# Reading the interface of a minibinder for a Bacteroidota DNA methyltransferase

The starting design is a 65-residue minibinder that lays its second helix against an adenine-specific, site-specific DNA methyltransferase from Bacteroidota, possibly just one domain of it.

Target: MMGKFNHKIEYQFQTPPSVCRYMVSLLPNGIRSVLEPTPGLGNLVSALWQYDVTDPVDYFLLDKNRRFDAVVMNPPFSHRTADLENAPKGYGTGLKVGYRILVECMHKSDTVIALMPWFTIGDSDVRLRYLKNFGLISVTALPRKTFQYARIQTVILHLQKGYKGETTFKVFDLLPSVRSMQEASQIELF

Starting binder: MDPDQILLIPLTTENGLKFIKYKAEYEEIKKKGDKKATKRAYYRMRFYLMNYNEFLSVYKKRYLG

Backbone model:
């Protein structure tokens, strides 16, 4: 069962547990059904265990008309890390694959929590305006050290269809404080 | 760290204790054959193992220098 994940694609982008907890914490009350379209090794799926999670083996074989209460996602950022065998011809190259999956998921739910590369919002007026017009509650910047095998600036996009307010910019603290660690532990050193 | 490994460090933290609890529950639920319940139990167990491994990483960095 667990050996069916395409670990080559997700090998370099295992989402740290603290980031998984943060992303799930953004879900509004009343969410039941959740899509994780590209689950990889299942780190986000594990954090979503309380929900009715759909975590397809291959996103491109998912029924395209299904809707969900929310999407929580960390898609492949490039065609090099994506399995496009069952994708439509010409689905995308380079870093466009992750954004195309994001846009498709924005048609599947009114609530989307997505981990994306910074350039998604940082180097395209068209993408930024599209995301803002959909409803962009917040952008949370992650440290470049977030991923073990790749040092890339990423953001968590909190998208809510119909949101018209100001977008909040946040900076994520990857490592908890010493106090937080002590409060979570009863380990005696001796 | 592989979720199936037995950790060499005492599991007395909140996440470690929950991992032990939910691992035991996973093994019992798995015997009943309900695939959806087994999958949920597996990911619940794994969630707490992931949190525990994160704690170990912070602990080692702080105390091993």
């Amino acid at each position: 069962m667990m050996g069916k994940f395409n670990h080559k694609i997700e090998y370099q982008f295992q989402t740290p547990p603290s980031v998984c907890r943060y992303m799930v914490s953004l879900l509004p009350n009343g969410i039941r059904s959740v899509l994780e379209p590209t689950p990889g090794l299942g780190n986000l799926v594990s954090a979503l265990w309380q929900y009715d999670v759909t975590d397809p083996v291959d996103y491109f074989l998912l029924d395209k008309n299904r809707r969900f209460d929310a999407v929580v996602m960390n898609p492949p950022f490039s065609h090099r890390t994506a399995d496009l065998e069952n994708a439509p011809k010409g689905y995308g190259t380079g870093l466009k694959v992750g954004y195309r999956i994001l846009v498709e998921c924005m048609h599947k739910s009114d609530t989307v929590i997505a981990l994306m590369p910074w350039f998604t919002i940082g180097d395209s007026d068209v993408r930024l305006r599209y995301l803002k017009n959909f409803g962009l509650i917040s952008v949370t910047a992650l440290p470049r050290k977030t991923f073990q095998y790749a040092r890339i600036q990423t953001v968590i996009l909190h998208l809510q269809k119909g949101y018209k307010g100001e977008t909040t910019f946040k900076v994520f603290d990857l490592l908890p404080s010493v106090r937080s660690m002590q409060e979570a532990s009863q380990i005696e050193l001796f | 760290m592989d979720p199936d490994q037995i950790l060499l460090i005492p599991l007395t933290t909140e996440n470690g204790l929950k991992f032990i609890k939910y691992k035991a529950e996973y093994e019992e639920i798995k015997k009943k054959g309900d695939k959806k319940a087994t999958k949920r139990a597996y990911y619940r167990m794994r969630f707490y193992l992931m949190n525990y491994n994160e704690f170990l990483s912070v602990y080692k960095k702080r105390y091993l220098g």

Binder K36 and K39 form salt bridges with target D52 and D55. Further along, binder R40, Y43, R44, R46, F47 and M50 cover the target stretch from L41 to W49, while binder N51 and E54 meet target R21. All structures here are model-generated, and the effects on binding are predictions from them, not measurements.

## 1. F47->Y, N51->Y, E54->N, R62->L

This mutant is predicted to bind far worse than the start, our first baseline. Binder N54 lacks the glutamate's hydrogen bonds to target S18 and salt bridge to target R21, which binder Y47 also leaves. New contacts from binder Y51 and L62 apparently cannot compensate.

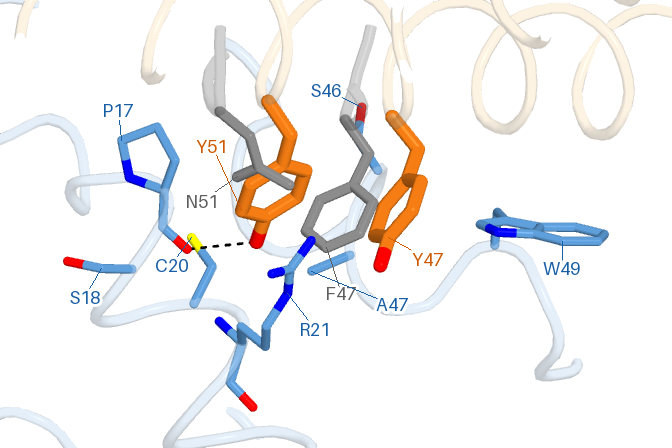
F47->Y and N51->Y near target P17, R21 and W49, with old side chains gray, new ones orange and target residues blue. Only one of the repeated predictions is pictured each time, with dashes for its possible hydrogen bonds; the discussion ignores those that don't recur across predictions.

## 2. Y43->E, R46->T, F55->I, V58->F

Computed binding goes down sharply. Binder Y43 and R46 originally cover target L41 through S46, and shorter replacements may leave that patch bare. The mutant cannot be placed reliably, so its contacts are unknown.

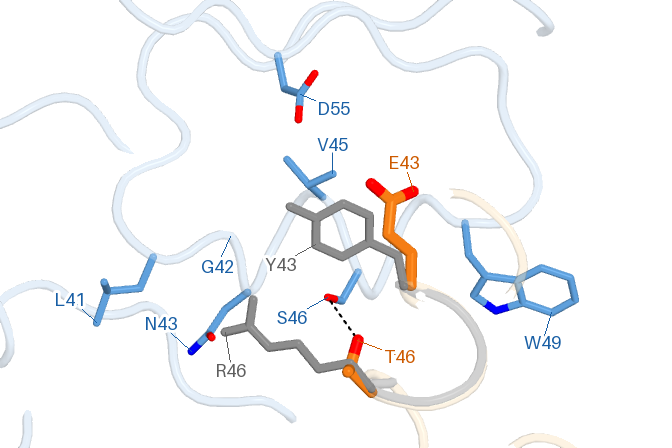
Y43->E and R46->T beside target L41, N43, V45 and S46.

## 3. R40->Y, R46->F

The pair is predicted to be very damaging. The rings touch target W49 and S46, but the arginines' hydrogen bonds to target N43 and the L41 and W49 backbones disappear. Nonpolar contact seems a poor substitute.

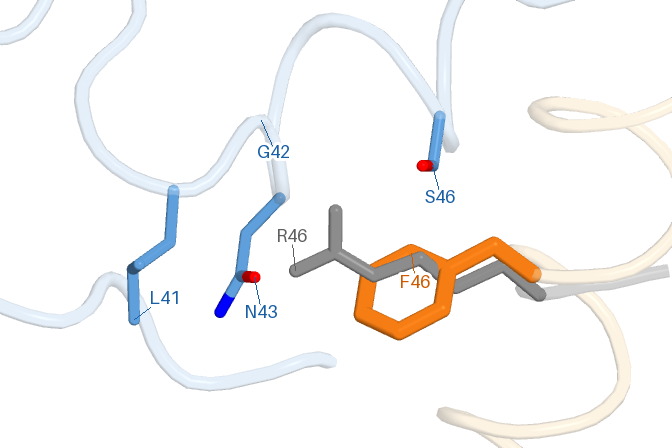
R46->F with target L41, G42, N43 and S46.

## 4. R44->K, N51->S

These changes are expected to reduce affinity. Binder K44 still rests against target W49, but the shorter S51 loses the hydrogen bond to target R21 as the binder shifts.

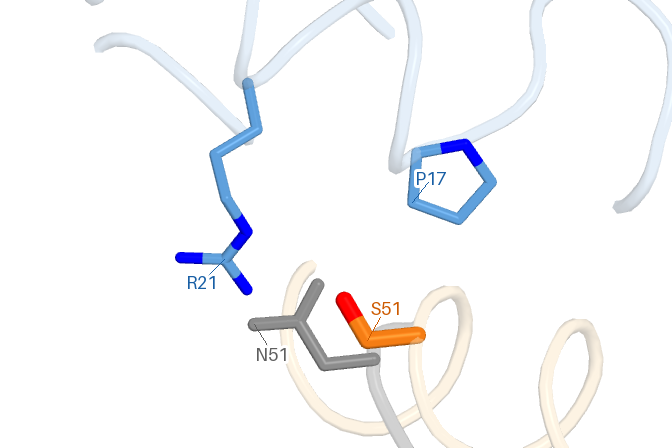
N51->S near target P17 and R21.

## 5. T13->N, K39->Y

This combination is predicted to be tolerated, with essentially no change, and the baseline stays. Binder Y39 trades a salt bridge with target D55 for a hydrogen bond and packing, plausibly an even exchange. Binder position 13 remains peripheral.

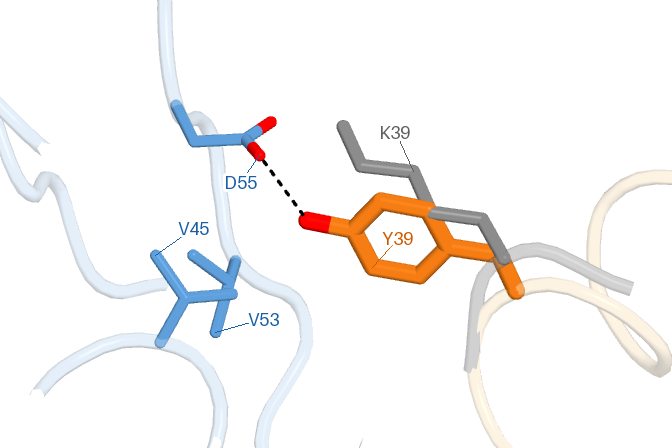
K39->Y beside target V45, V53 and D55.

## 6. F47->Y, N51->Q

The result is computed to be unfavorable. Binder Q51 keeps the hydrogen bond to target R21, but the neighboring ring loses contact with that arginine. In the shifted complex, binder E54 also gives up its hydrogen bonds to target S18, a possible indirect cost.

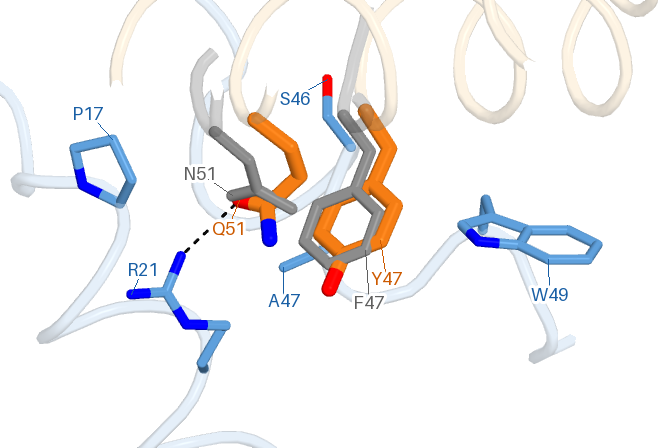
F47->Y and N51->Q around target R21, S46 and W49.

## 7. R44->W, K61->F

Predicted binding is much worse. Binder R44 lies against target W49 in the baseline, while K61 has no lasting partner. Tryptophan might crowd the site, but there is no dependable bound arrangement to check.

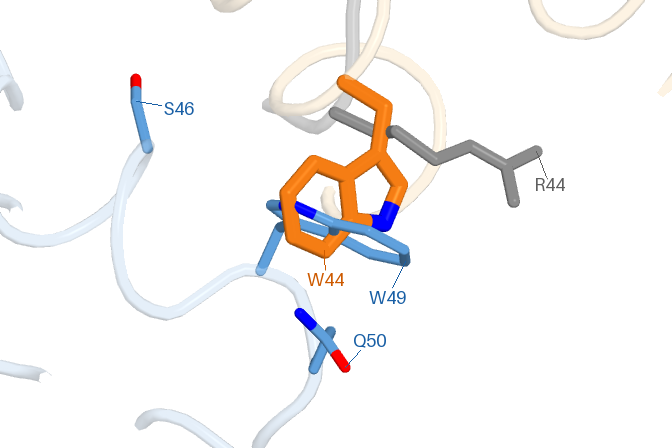
R44->W overlaid on the baseline's pose, near target S46, W49 and Q50.

## 8. N51->Y, E54->W

Computed binding falls. Both rings reach target P17, but the polar links to target S18 and R21 vanish. The binder's first helix gains contact with target V178, apparently too little to cover the loss.

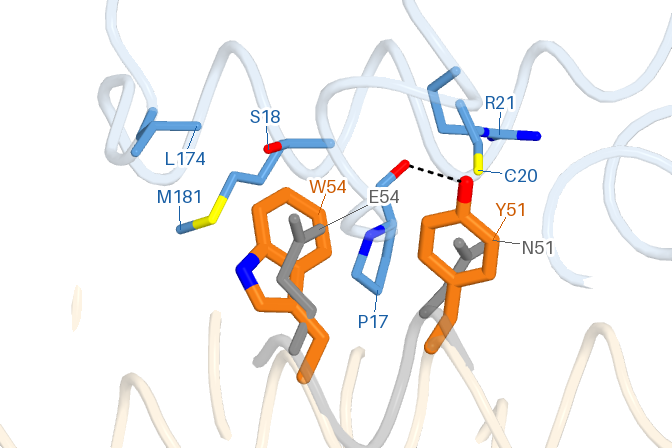
E54->W and N51->Y among target P17, S18, R21 and M181.

## 9. Y48->F, E54->I

This mutant is predicted to bind worse. Binder F48 finds target I187, and binder I54 touches target P17 and R21. Isoleucine's side chain can form neither the glutamate's hydrogen bonds nor its salt bridge, which likely matters.

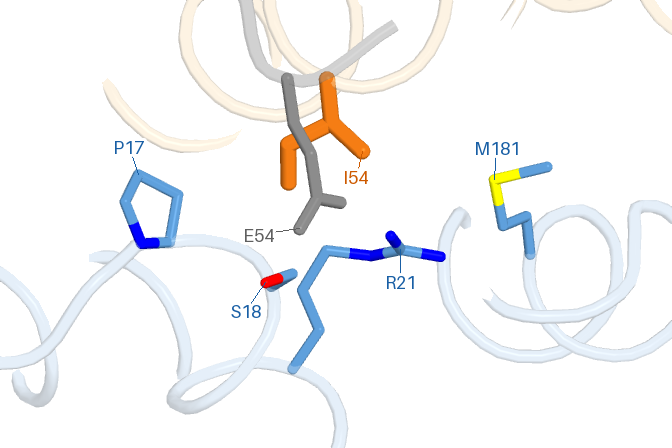
E54->I beside target P17, S18 and R21.

## 10. Y42->D, Y59->K

Affinity is expected to drop steeply. Binder K59 gains a salt bridge with target E188, but the binder moves and its R46 loses target G42 and N43. Binder position 42 has no stable target contact either way, so any effect there is probably indirect, perhaps because aspartate favors helices poorly.

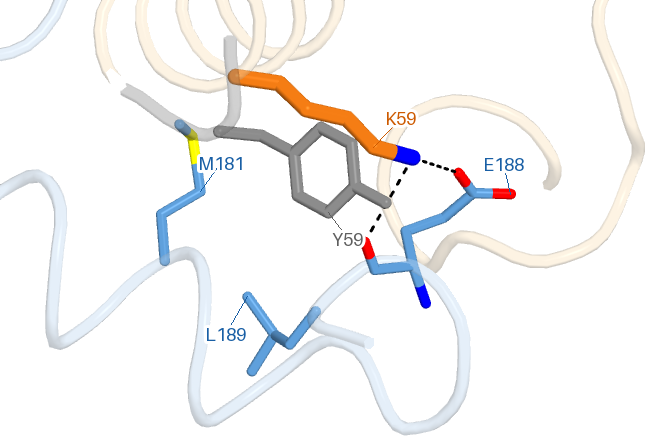
Y59->K near target M181, E188 and L189.

## 11. T13->E, Y43->R, R46->A, F47->H

Together these are computed to be strongly unfavorable. Binder R43 pairs with target D55, yet binder A46 cannot keep the hydrogen bonds to target L41 and N43. Binder H47 also leaves target R21, S46 and A47, thinning the center of the interface.

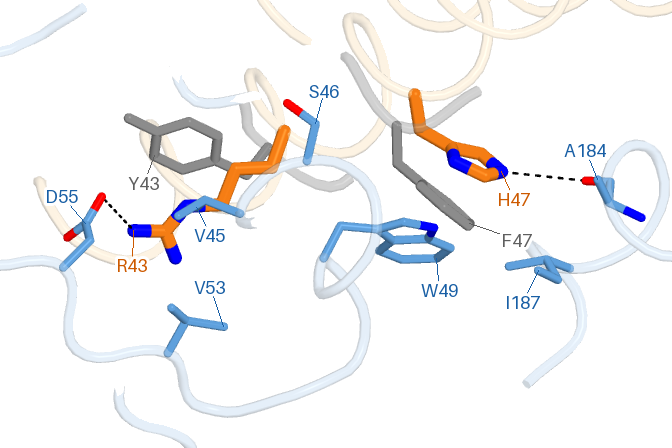
Y43->R and F47->H with target S46, W49, D55 and A184.

## 12. L7->A, R40->Q

This mutant is predicted to bind better and becomes the baseline. Binder Q40 preserves the arginine's packing and backbone hydrogen bond at target W49, while binder A7 only grazes target V178. The gain may come from repositioning, which brings binder D4 to target V178 and binder L11 to target M181 and Q182.

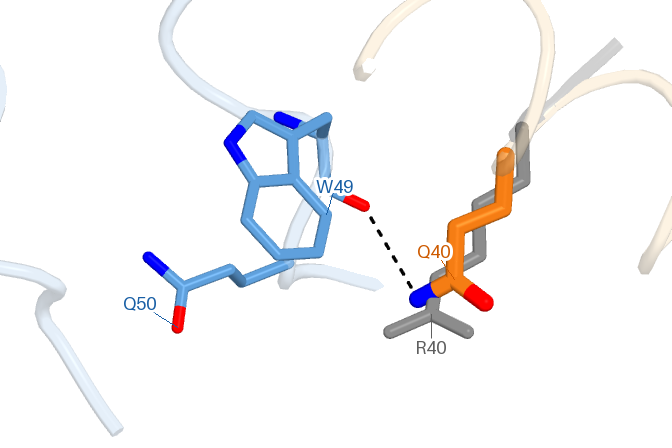
R40->Q beside target W49 and Q50.

## 13. L8->A, L11->A, E54->S, F55->V

Against the new baseline, computed binding goes far down. Trimming binder L8, L11 and F55 removes most of their packing around target M181, and binder S54 loses the bonds to target S18 and R21. Either loss could contribute.

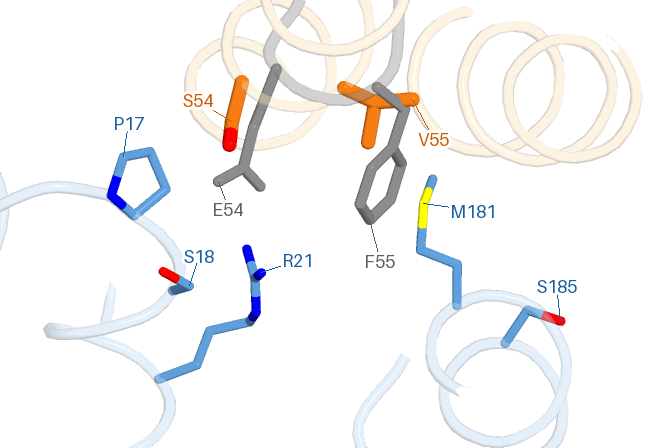
E54->S and F55->V near target S18, R21 and M181.

## 14. L17->E, F47->L, N51->S, K61->E

The set is expected to enhance affinity, and all four changes carry forward. Binder L47 keeps nonpolar contact with target R21, S46 and A47 while releasing W49. Binder S51 and N15 hydrogen-bond to target R21, and binder D4 and L8 settle against target L175. Neither new glutamate has a steady partner. The same serine misses its bond in mutant 4, so its value seems to depend on its surroundings.

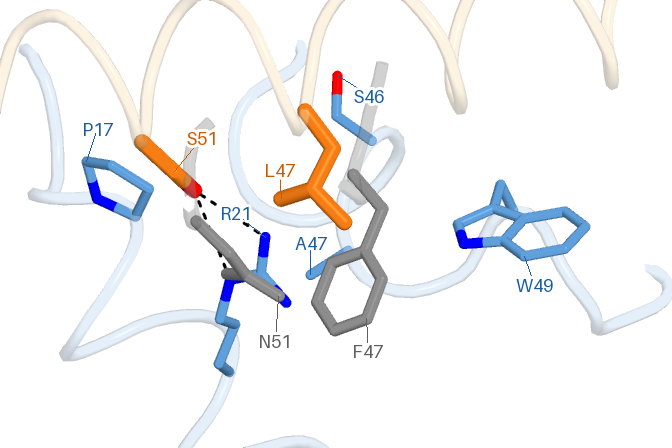
F47->L and N51->S around target R21, S46, A47 and W49.

## 15. D4->V, L47->N

These changes are predicted to be damaging. Binder V4 forfeits the salt bridge to target R179, and polar N47 moves off target R21 and A47. The bond from binder N15 to target R21 goes too.

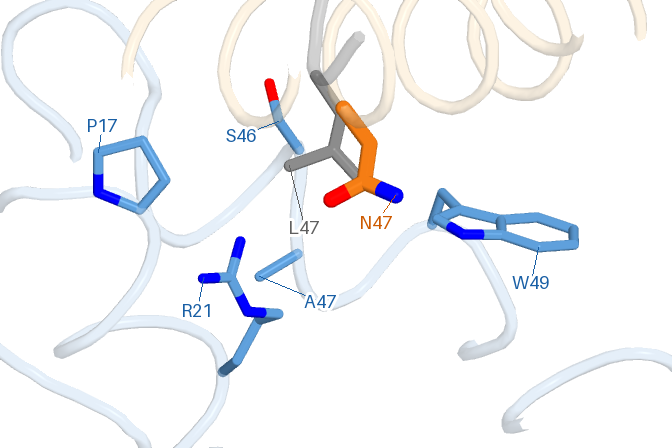
L47->N near target R21, S46, A47 and W49.

## 16. A7->L, P10->K

This pair is computed to be favorable and joins the baseline. Where alanine has no lasting contact, binder L7 lies against target L175 and R179. The starting leucine lacks these contacts, so the intervening shifts probably bring it within reach. Binder K10 has no regular partner, though replacing proline may steady the helix.

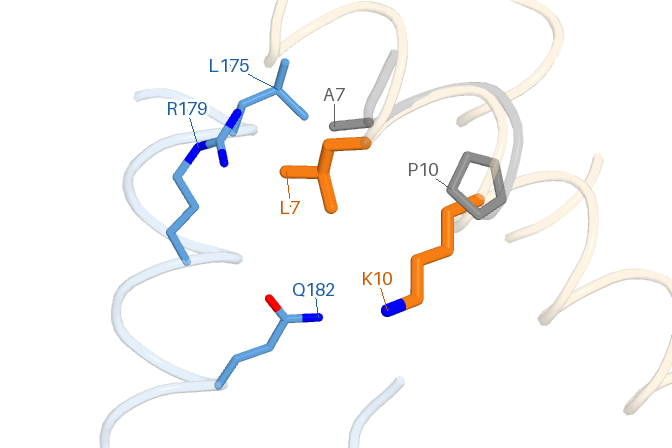
A7->L and P10->K with target L175, R179 and Q182.

## 17. K18->M, E54->D

The mutant is predicted to bind worse. Binder M18 loses the lysine's hydrogen bond to the target F190 backbone. Binder D54 keeps the charge but loses target S18, suggesting that glutamate's extra reach matters.

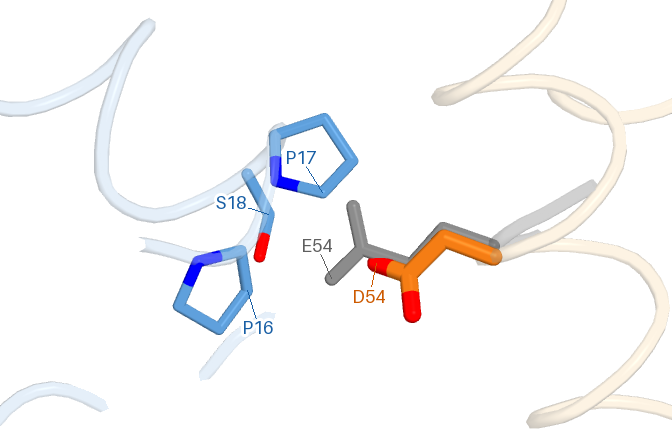
E54->D beside target P16, P17 and S18.

## 18. D4->M, L47->H

These changes are expected to reduce affinity greatly. Binder M4 loses the salt bridge to target R179, and binder L7 slides from target L175 and R179 toward V178 and M181. Binder H47 retains leucine's partners, so the contacts reveal no clear cost there.

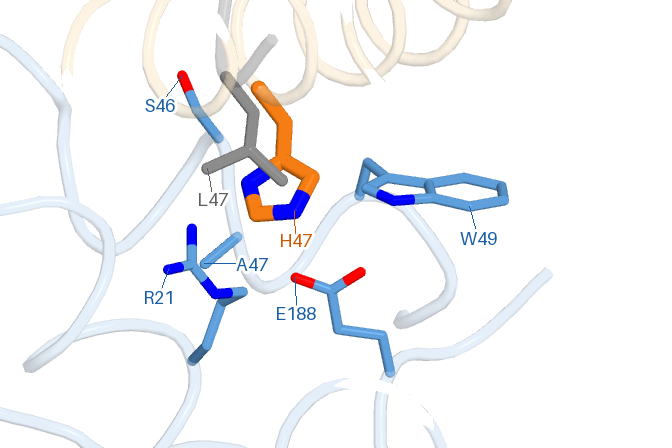
L47->H among target R21, S46, A47 and W49.

## What this target wants

The best design is mutant 16, predicted to bind far better than the start. Its net changes are P10->K, L17->E, R40->Q, F47->L, N51->S and K61->E.

Final binder: MDPDQILLIKLTTENGEKFIKYKAEYEEIKKKGDKKATKQAYYRMRLYLMSYNEFLSVYKERYLG

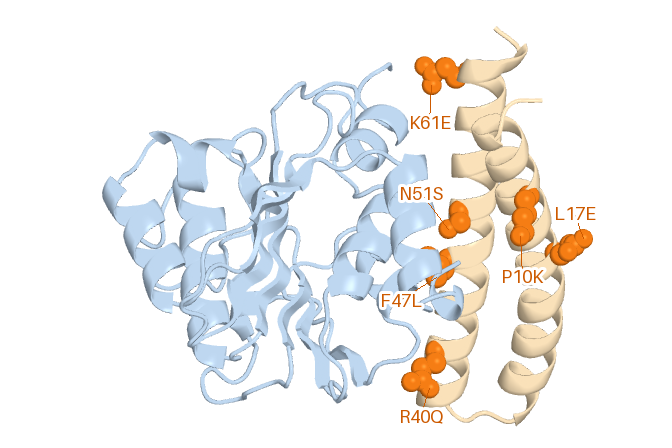
The final complex, with the target pale blue, the binder pale orange and side chains that differ from the start as orange spheres.

Every mutant combines changes, so preferences at single positions are inferences. On the binder's second helix, the predictions favor R46 for hydrogen bonds to target L41 and N43, E54 for reaching target S18, and a nonpolar residue such as leucine at 47. Binder Y43 and M50 add packing, K36 and K39 pair with target aspartates, and S51 shares target R21 with N15 from the first helix.

At the target's C-terminal region, they favor an acidic binder residue 4 facing target R179, with hydrophobic binder L7, L8, L11, F55 and V58 covering target L174, L175 and V178. They argue against replacing binder R46 or E54, putting polar side chains at 47, or trimming that hydrophobic patch.